Client: A phenylalanine sits in a loop at this target's binding site, with an oily side chain that a binder could cover. The target is a bacterial carbon monoxide dehydrogenase, possibly just one domain of it.

Target sequence: MLQLSGEVELTHPPDQVWTSLADPAFLAQCLPQLESVQQDAAGRLMCRVRPGLSFVKGTLKVTLDLRDQQPPDSIRICIHSKGIGASASVETAVALSPCVAGTQLNWTAEVTQLGGLLKPIGHSLISAAAQKVIAEGWATFKERLP

Starting minibinder: SNYFHGLMGALLYLQFAAIGFAIARKFRKKMEKNGDDSEESKARLRKMYREAREYWNKFMKMAQ

Computed backbone of the complex, before any changes:
């Protein structure tokens, strides 16, 4: 089980960063090929996405669970996808603190489970690729803050 | 365009690719077991691999 971490310095104050970071509707709209979204009684988002593979029928169920929210300081985001013989789970944690430039953002991400067809790929390959994607995503987020 | 979007996208592209490759491999093994060497089956297998590889390439481009 591998854990990734990093930090980003943002020029906006923590409460403005929080508003963008903890928006569940925005998070659901970021899923590729989203087919449906439902929210359960516990406030979790239950999404379905359809692979764009002509020879595959069915959808993956993607669950987004926003936990341990302490606005505007910290949040834990748990993501689980399952379907068509595969599953994956990721836990992320983001902590915001004030600094001279605005906000210091500290993040962690961990692939906590790989199931079925994803098991042979292994955590280290996924984690290495995810590190680069996450770092680029935070740089883009920083550029686009209002 | 934010941290959460990139991570979720990368994971889903990887899942799509893995699903596609696994189904294509199962189809190839079935062709070998049945002695199916038809051009129709070969063309279908090439398309399966091509579609799965496109998702793998999307994942790898994000990882670079």
């Amino acid at each position: 089980m591998l854990q990734l971490s990093g930090e980003v310095e943002l020029t906006h104050p923590p409460d403005q960063v929080w508003t963008s970071l903890a928006d569940p509707a925005f998070l659901a709209q970021c899923l590729p090929q989203l087919e449906s979204v439902q929210q359960d009684a516990a406030g979790r988002l239950m999404c379905r996405v359809r692979p764009g593979l002509s020879f595959v029928k069915g959808t993956l169920k993607v669950t987004l669970d926003l936990r341990d929210q302490q606005p505007p300081d910290s949040i834990r985001i748990c993501i689980h996808s399952k379907g068509i013989g595969a599953s994956a789970s990721v836990e992320t944690a983001v902590a915001l603190s004030p600094c001279v430039a605005g906000t210091q953002l500290n993040w962690t991400a961990e692939v906590t489970q790989l199931g079925g067809l994803l098991k042979p790929i292994g955590h280290s390959l996924i984690s290495a690729a995810a590190q680069k994607v996450i770092a680029e995503g935070w740089a883009t987020f920083k550029e686009r803050l209002p | 365009s934010n941290y959460f979007h990139g991570l979720m996208g990368a994971l889903l592209y990887l899942q799509f690719a893995a699903i596609g490759f696994a189904i294509a491999r199962k189809f190839r093994k079935k062709m070998e077991k049945n002695g199916d060497d038809s051009e129709e089956s070969k063309a279908r297998l090439r398309k399966m691999y091509r579609e799965a590889r496109e998702y793998w390439n999307k994942f790898m481009k994000m990882a670079q």

Consultant: That is the target's F55. The binder has two helices, the first lying along a largely hydrophobic surface. Every structure and effect here is a computed prediction, with no binding measurements behind it.

Client: Is E51P in the binder an upgrade?

Consultant: No, a predicted downgrade. E51, in the second helix, hydrogen-bonds to the side chain and backbone of target S54 and touches F55. With proline, the binder cannot be placed reliably. Proline lacks those bonding groups and probably distorts the helix too.

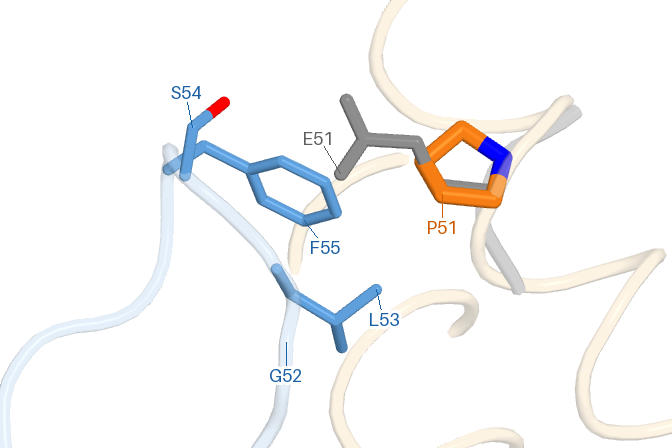
E51P beside target S54 and F55, with the old side chain gray, the new one orange and target residues blue. In every panel, a dashed line is a polar contact in that particular model; the text counts only contacts that most of the models share.

Client: Is the A10V variant a stronger binder?

Consultant: Yes, predicted stronger, and it becomes the best design so far. Alanine in the first helix touches target V133, while valine also reaches A129. The extra methyl groups probably fill space against that nonpolar target helix.

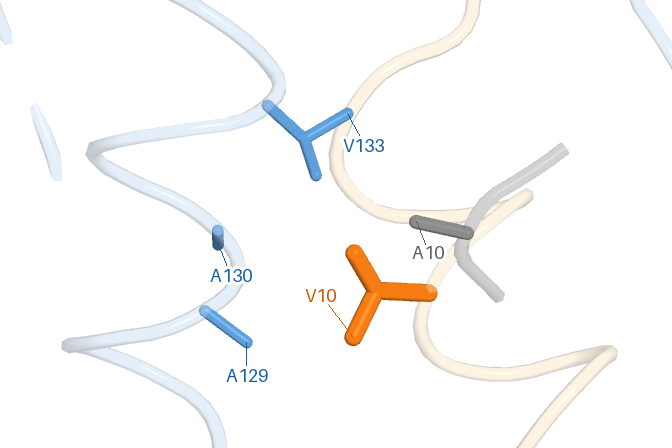
A10V near target A129, A130 and V133.

Client: Sort S1N+A18L+E51H+M62S into a bin: stronger binder, weaker binder or no change.

Consultant: Predicted much weaker, with no dependable placement. Binder S1 and A18 only graze the target, whereas E51 bonds to target S54 and M62 covers A129 and V133. Replacing those last two could be costly, but the swaps cannot be separated.

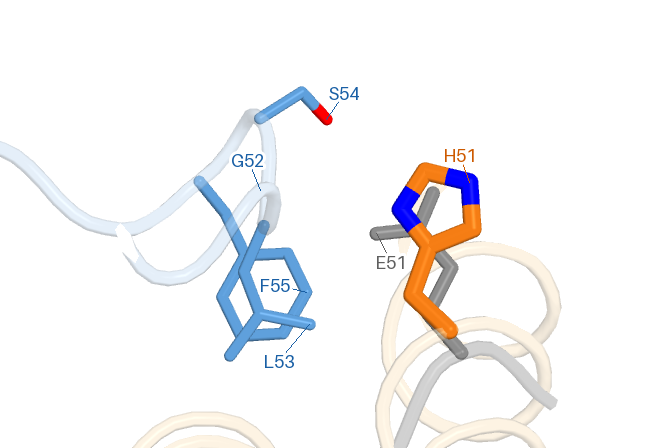
E51H beside target S54 and F55.

Client: Is Y3F+F4Y+H5L+M62Y an upgrade?

Consultant: Yes, a predicted upgrade, and all four carry forward. Binder position 3 moves from target V133 to W138. Position 4 keeps target L27 and trades F26 and W138 for L21 and I77. L5 settles against target C30, which histidine only brushed, and Y62 extends methionine's reach to K132 and E136. Better hydrophobic coverage is a plausible reason, with the credit shared.

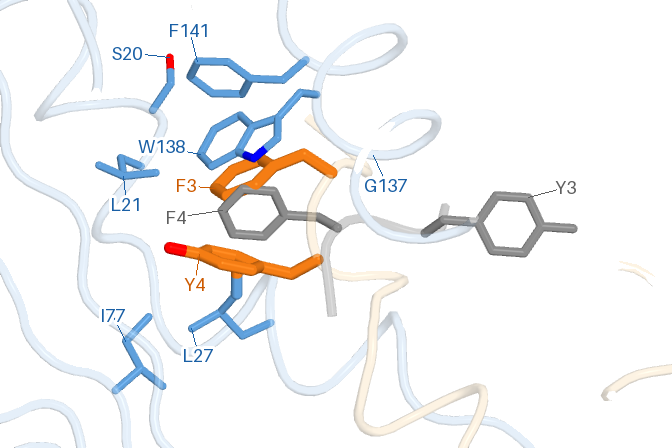
F4Y and Y3F among target L21, L27, I77 and W138.

Client: Is Y4I+V10K+L11I+Y62M a stronger binder?

Consultant: No, predicted weaker. Binder I4 keeps target I77 but loses L21 and L27, I11 leaves I126, and M62 gives up most of tyrosine's contacts. Binder K10 still meets target V133, bringing a charge near an oily patch. The overall fit seems looser.

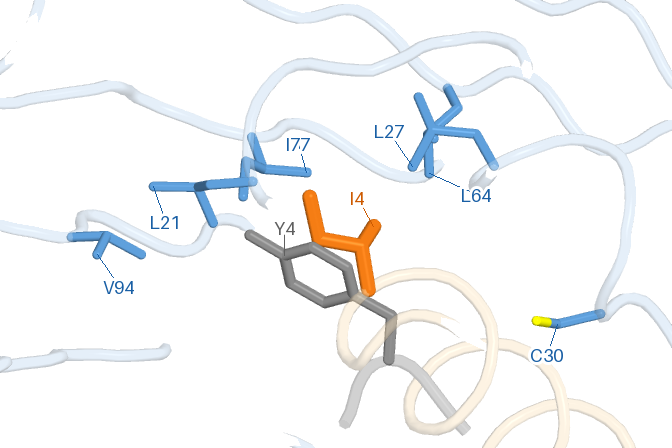
Y4I near target L21, L27 and I77.

Client: Which bin for S1Y+F3R?

Consultant: A much weaker binder, as modelled. Binder Y1 rests on target F26, which serine hardly reached, but position 3 leaves W138 for G137. Exchanging an aromatic contact for a charged side chain may outweigh that gain.

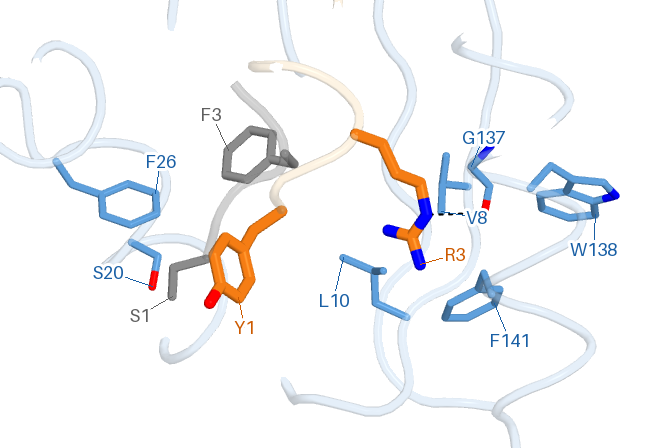
F3R and S1Y near target F26, G137 and W138.

Client: Is D37Y an upgrade?

Consultant: Yes, a predicted upgrade, and the new best design so far. Position 37 lies in the loop between the binder's helices, and neither residue touches the target consistently. The contacts don't explain this gain.

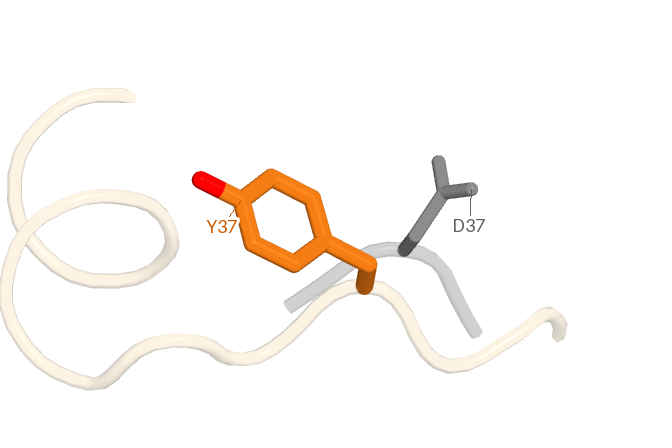
D37Y, with no target residue close enough to draw.

Client: Is G9A+Q15N a stronger binder?

Consultant: No, predicted far weaker. Binder A9 meets target P32 more firmly than glycine. However, Q15 lies against target L60, A86 and L118 and hydrogen-bonds to S81, and asparagine keeps only L118. Being one carbon shorter, it probably cannot span the site.

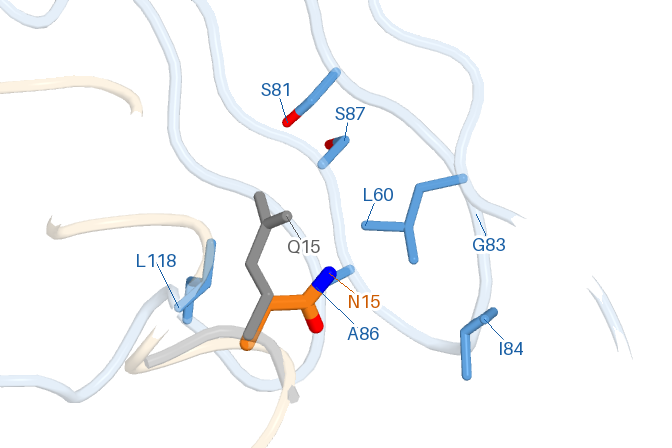
Q15N among target L60, S81, A86 and L118.

Client: Which bin for L7N+Y55F?

Consultant: Predicted much weaker. Binder position 7 trades target V90 for I134 and keeps A130, placing a polar amide in nonpolar surroundings. The binder's new F55 still touches target G52 and L53, but lacks the hydroxyl that bonds to the G52 backbone. Either swap could be responsible.

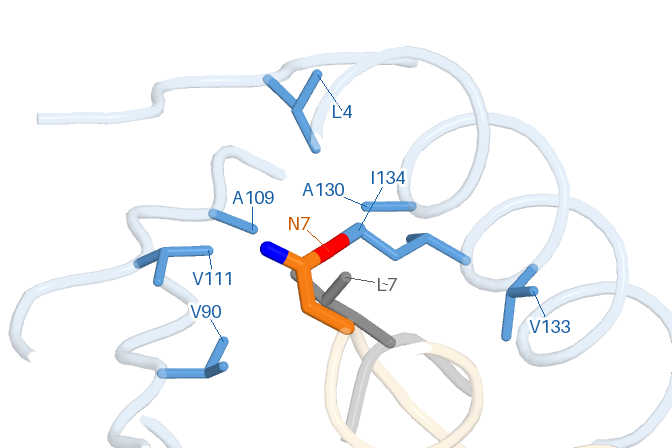
L7N near target V90, A130 and I134.

Client: Is Y4F+I23L an upgrade?

Consultant: No, a predicted downgrade. Without its hydroxyl, the binder's ring at position 4 shifts from target L21 and L27 toward T92 and W138. Binder L23 keeps target F55 but loses V56. Both may fit their sites less well.

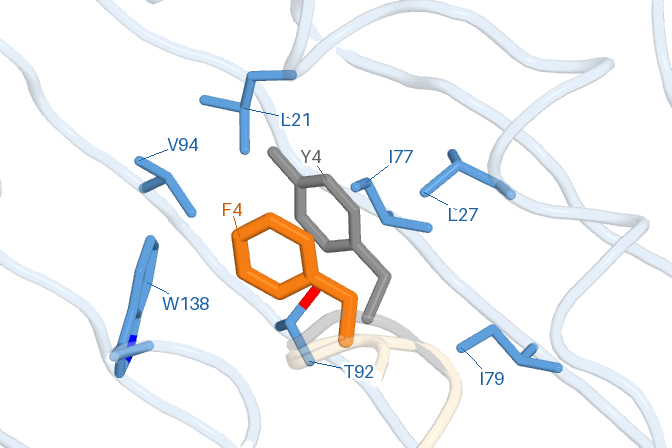
Y4F among target L21, L27, T92 and W138.

Client: Is A18V a stronger binder?

Consultant: No, predicted weaker. Valine presses against target L117 and L118, which alanine only skims, but binder Y4, L5 and M8 each lose contact elsewhere. The branched side chain may nudge the helix out of place, so more local contact need not help.

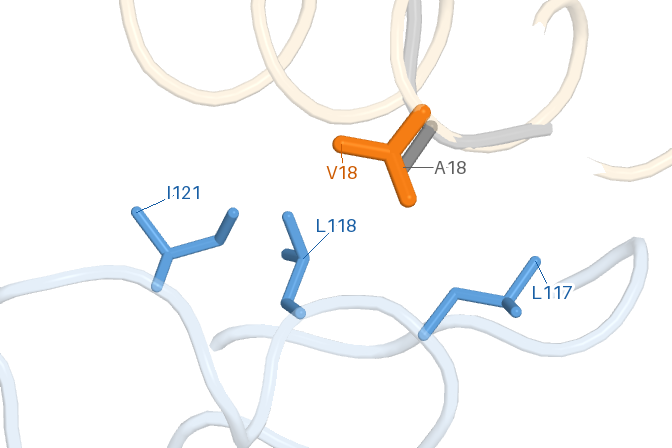
A18V beside target L117, L118 and I121.

Client: Which bin for L7W+M8S+F16L+Y55F?

Consultant: Predicted much weaker, without a trustworthy bound structure. Binder L7 and M8 normally meet target V90, F16 covers V49, P51 and L60, and Y55 bonds to G52. Tryptophan may crowd its site while serine and leucine underfill theirs, and the tyrosine hydroxyl goes too.

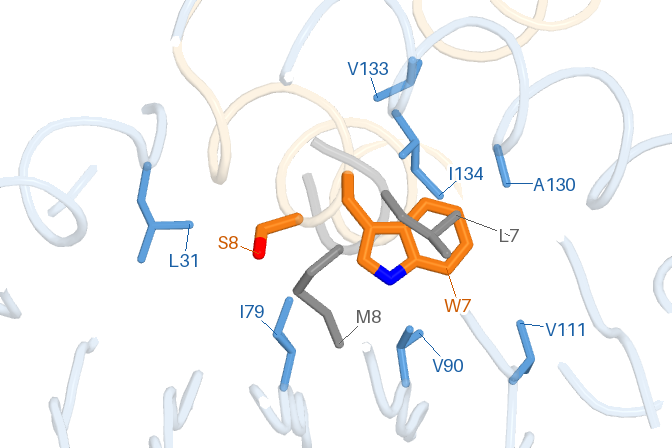
L7W and M8S near target I79, V90 and A130.

Client: Is N2Q+Q15I+I23M+Y62L an upgrade?

Consultant: No, a large predicted downgrade. Binder Q2 leaves target C30. I15 keeps glutamine's nonpolar contacts but cannot hydrogen-bond to target S81, and L62 retains only V133. Binder M23 touches the same residues as isoleucine, so the other swaps look likelier causes.

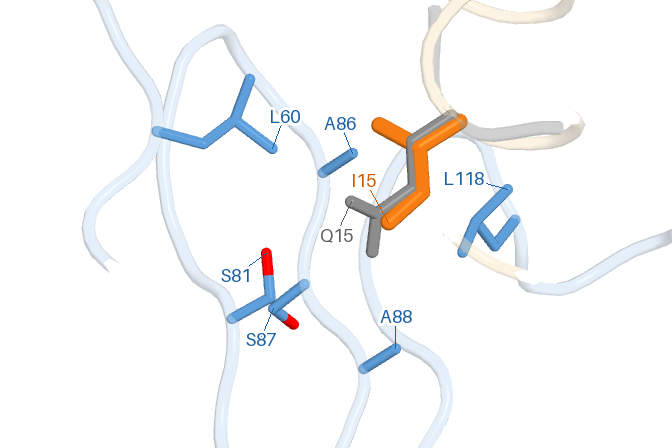
Q15I among target L60, S81, A86 and L118.

Client: Is Y13E+L14A+K47R+K61Y a stronger binder?

Consultant: No, it is predicted to bind about as well, and isn't kept. Binder E13 loosens from target P32, A14 withdraws from L118, I121 and I126, and R47 loses a faint contact with S54. Binder Y61 adds packing against target K132 and a hydrogen bond to E136, perhaps offsetting the losses. Binder Q15 also bonds to the target's G83 backbone instead of S81, so that partner may be replaceable.

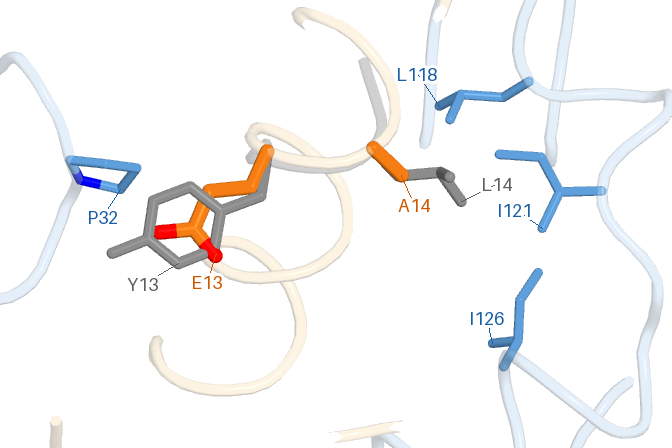
L14A and Y13E near target P32, L118, I121 and I126.

Client: Which bin for N2P+I23Y?

Consultant: Predicted stronger, making it the best design so far. Binder position 2 moves from target C30 to L27, and proline is easier to accommodate ahead of a helix than within one. Binder Y23 keeps target F55 and V56 and adds I84, while Y4 gains a hydrogen bond to the L21 backbone. The broad ring plausibly suits those hydrophobic loops, though proline may contribute too.

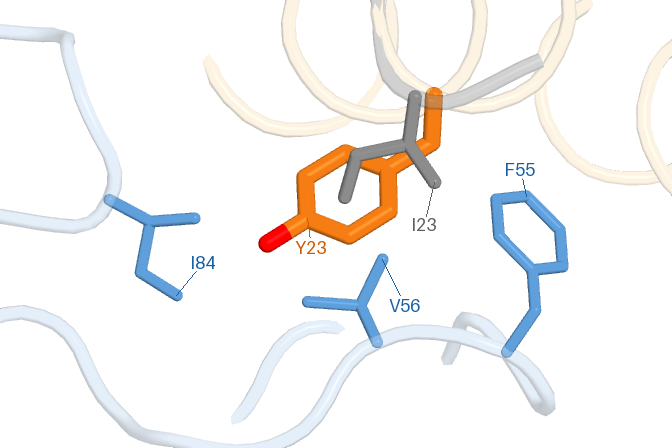
I23Y against target F55, V56 and I84.

Client: Is Y4F+Y13V+Y55N+A63D an upgrade?

Consultant: No, a large predicted downgrade. Binder F4 cannot make that bond to target L21, while V13 still meets P32. Binder N55 bonds to the backbone of target P51 and G52 but loses the ring's packing against G52 and L53. Binder D63 leaves target L125 and A129 for E136, where like charges may repel.

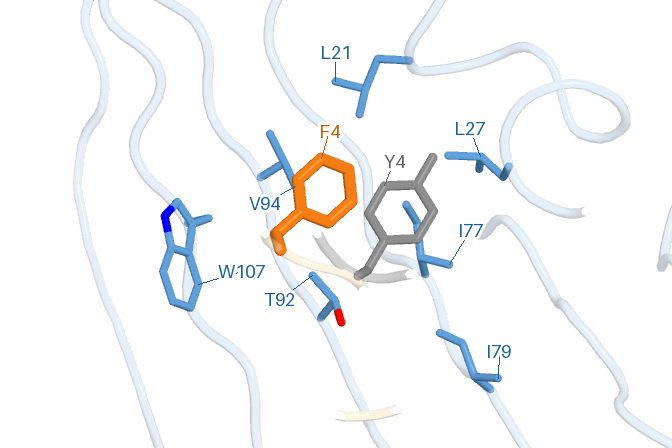
Y4F among target L21, I77, T92 and W107.

Client: Is P2N+F3Y+Y4F+Y62M a stronger binder?

Consultant: No, predicted weaker. Binder N2 leaves target L27, and Y3 keeps W138 but swings away from T92, V94, W107 and I134. Binder F4 and M62 lose the hydrogen bonds to target L21 and E136. Those polar links and the seating of position 3 may all matter.

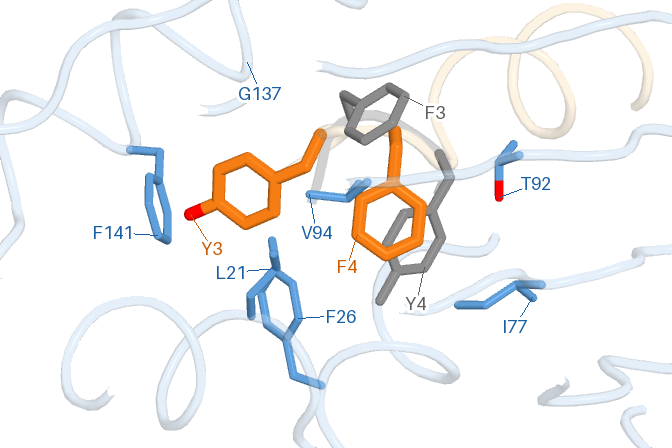
F3Y and Y4F near target L21, F26, T92 and V94.

Client: Which design is best overall, and what does this target want?

Consultant: The design with N2P+Y3F+F4Y+H5L+A10V+I23Y+D37Y+M62Y, which is predicted to bind far better than the start and has a confidently modelled interface.

Final sequence: SPFYLGLMGVLLYLQFAAIGFAYARKFRKKMEKNGDYSEESKARLRKMYREAREYWNKFMKYAQ

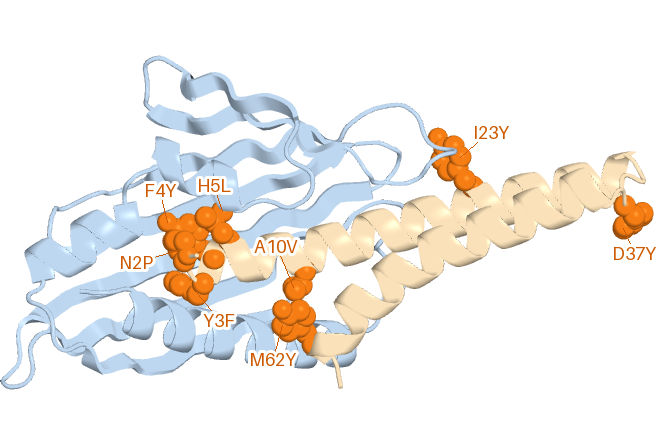
The final complex, with the target pale blue, the binder pale orange and side chains that differ from the start as orange spheres.

Consultant: The predictions favor a hydrophobic first helix with aromatics near both ends. Binder F3 sits by target W107 and W138, Y4 by L27 and I77, and Y23 against F55, V56 and I84. Between them, binder L5, L7, M8, V10 and F16 supply nonpolar packing, with alanine preferred over valine at 18.

They also favor side chains that both pack and hydrogen-bond: binder Y4 to target L21, Q15 to S81, E51 to S54, Y55 to G52 and Y62 to E136. Binder Y37 helps for reasons that remain unclear.

Avoid proline at binder position 51, and be wary of charges at 3, 10 or 63, polar residues at 7 or 8, shortening Q15, or replacing the tyrosines at 4, 55 and 62. Only the proline warning among these rests on a lone swap. The others come from combined swaps, so each is less certain.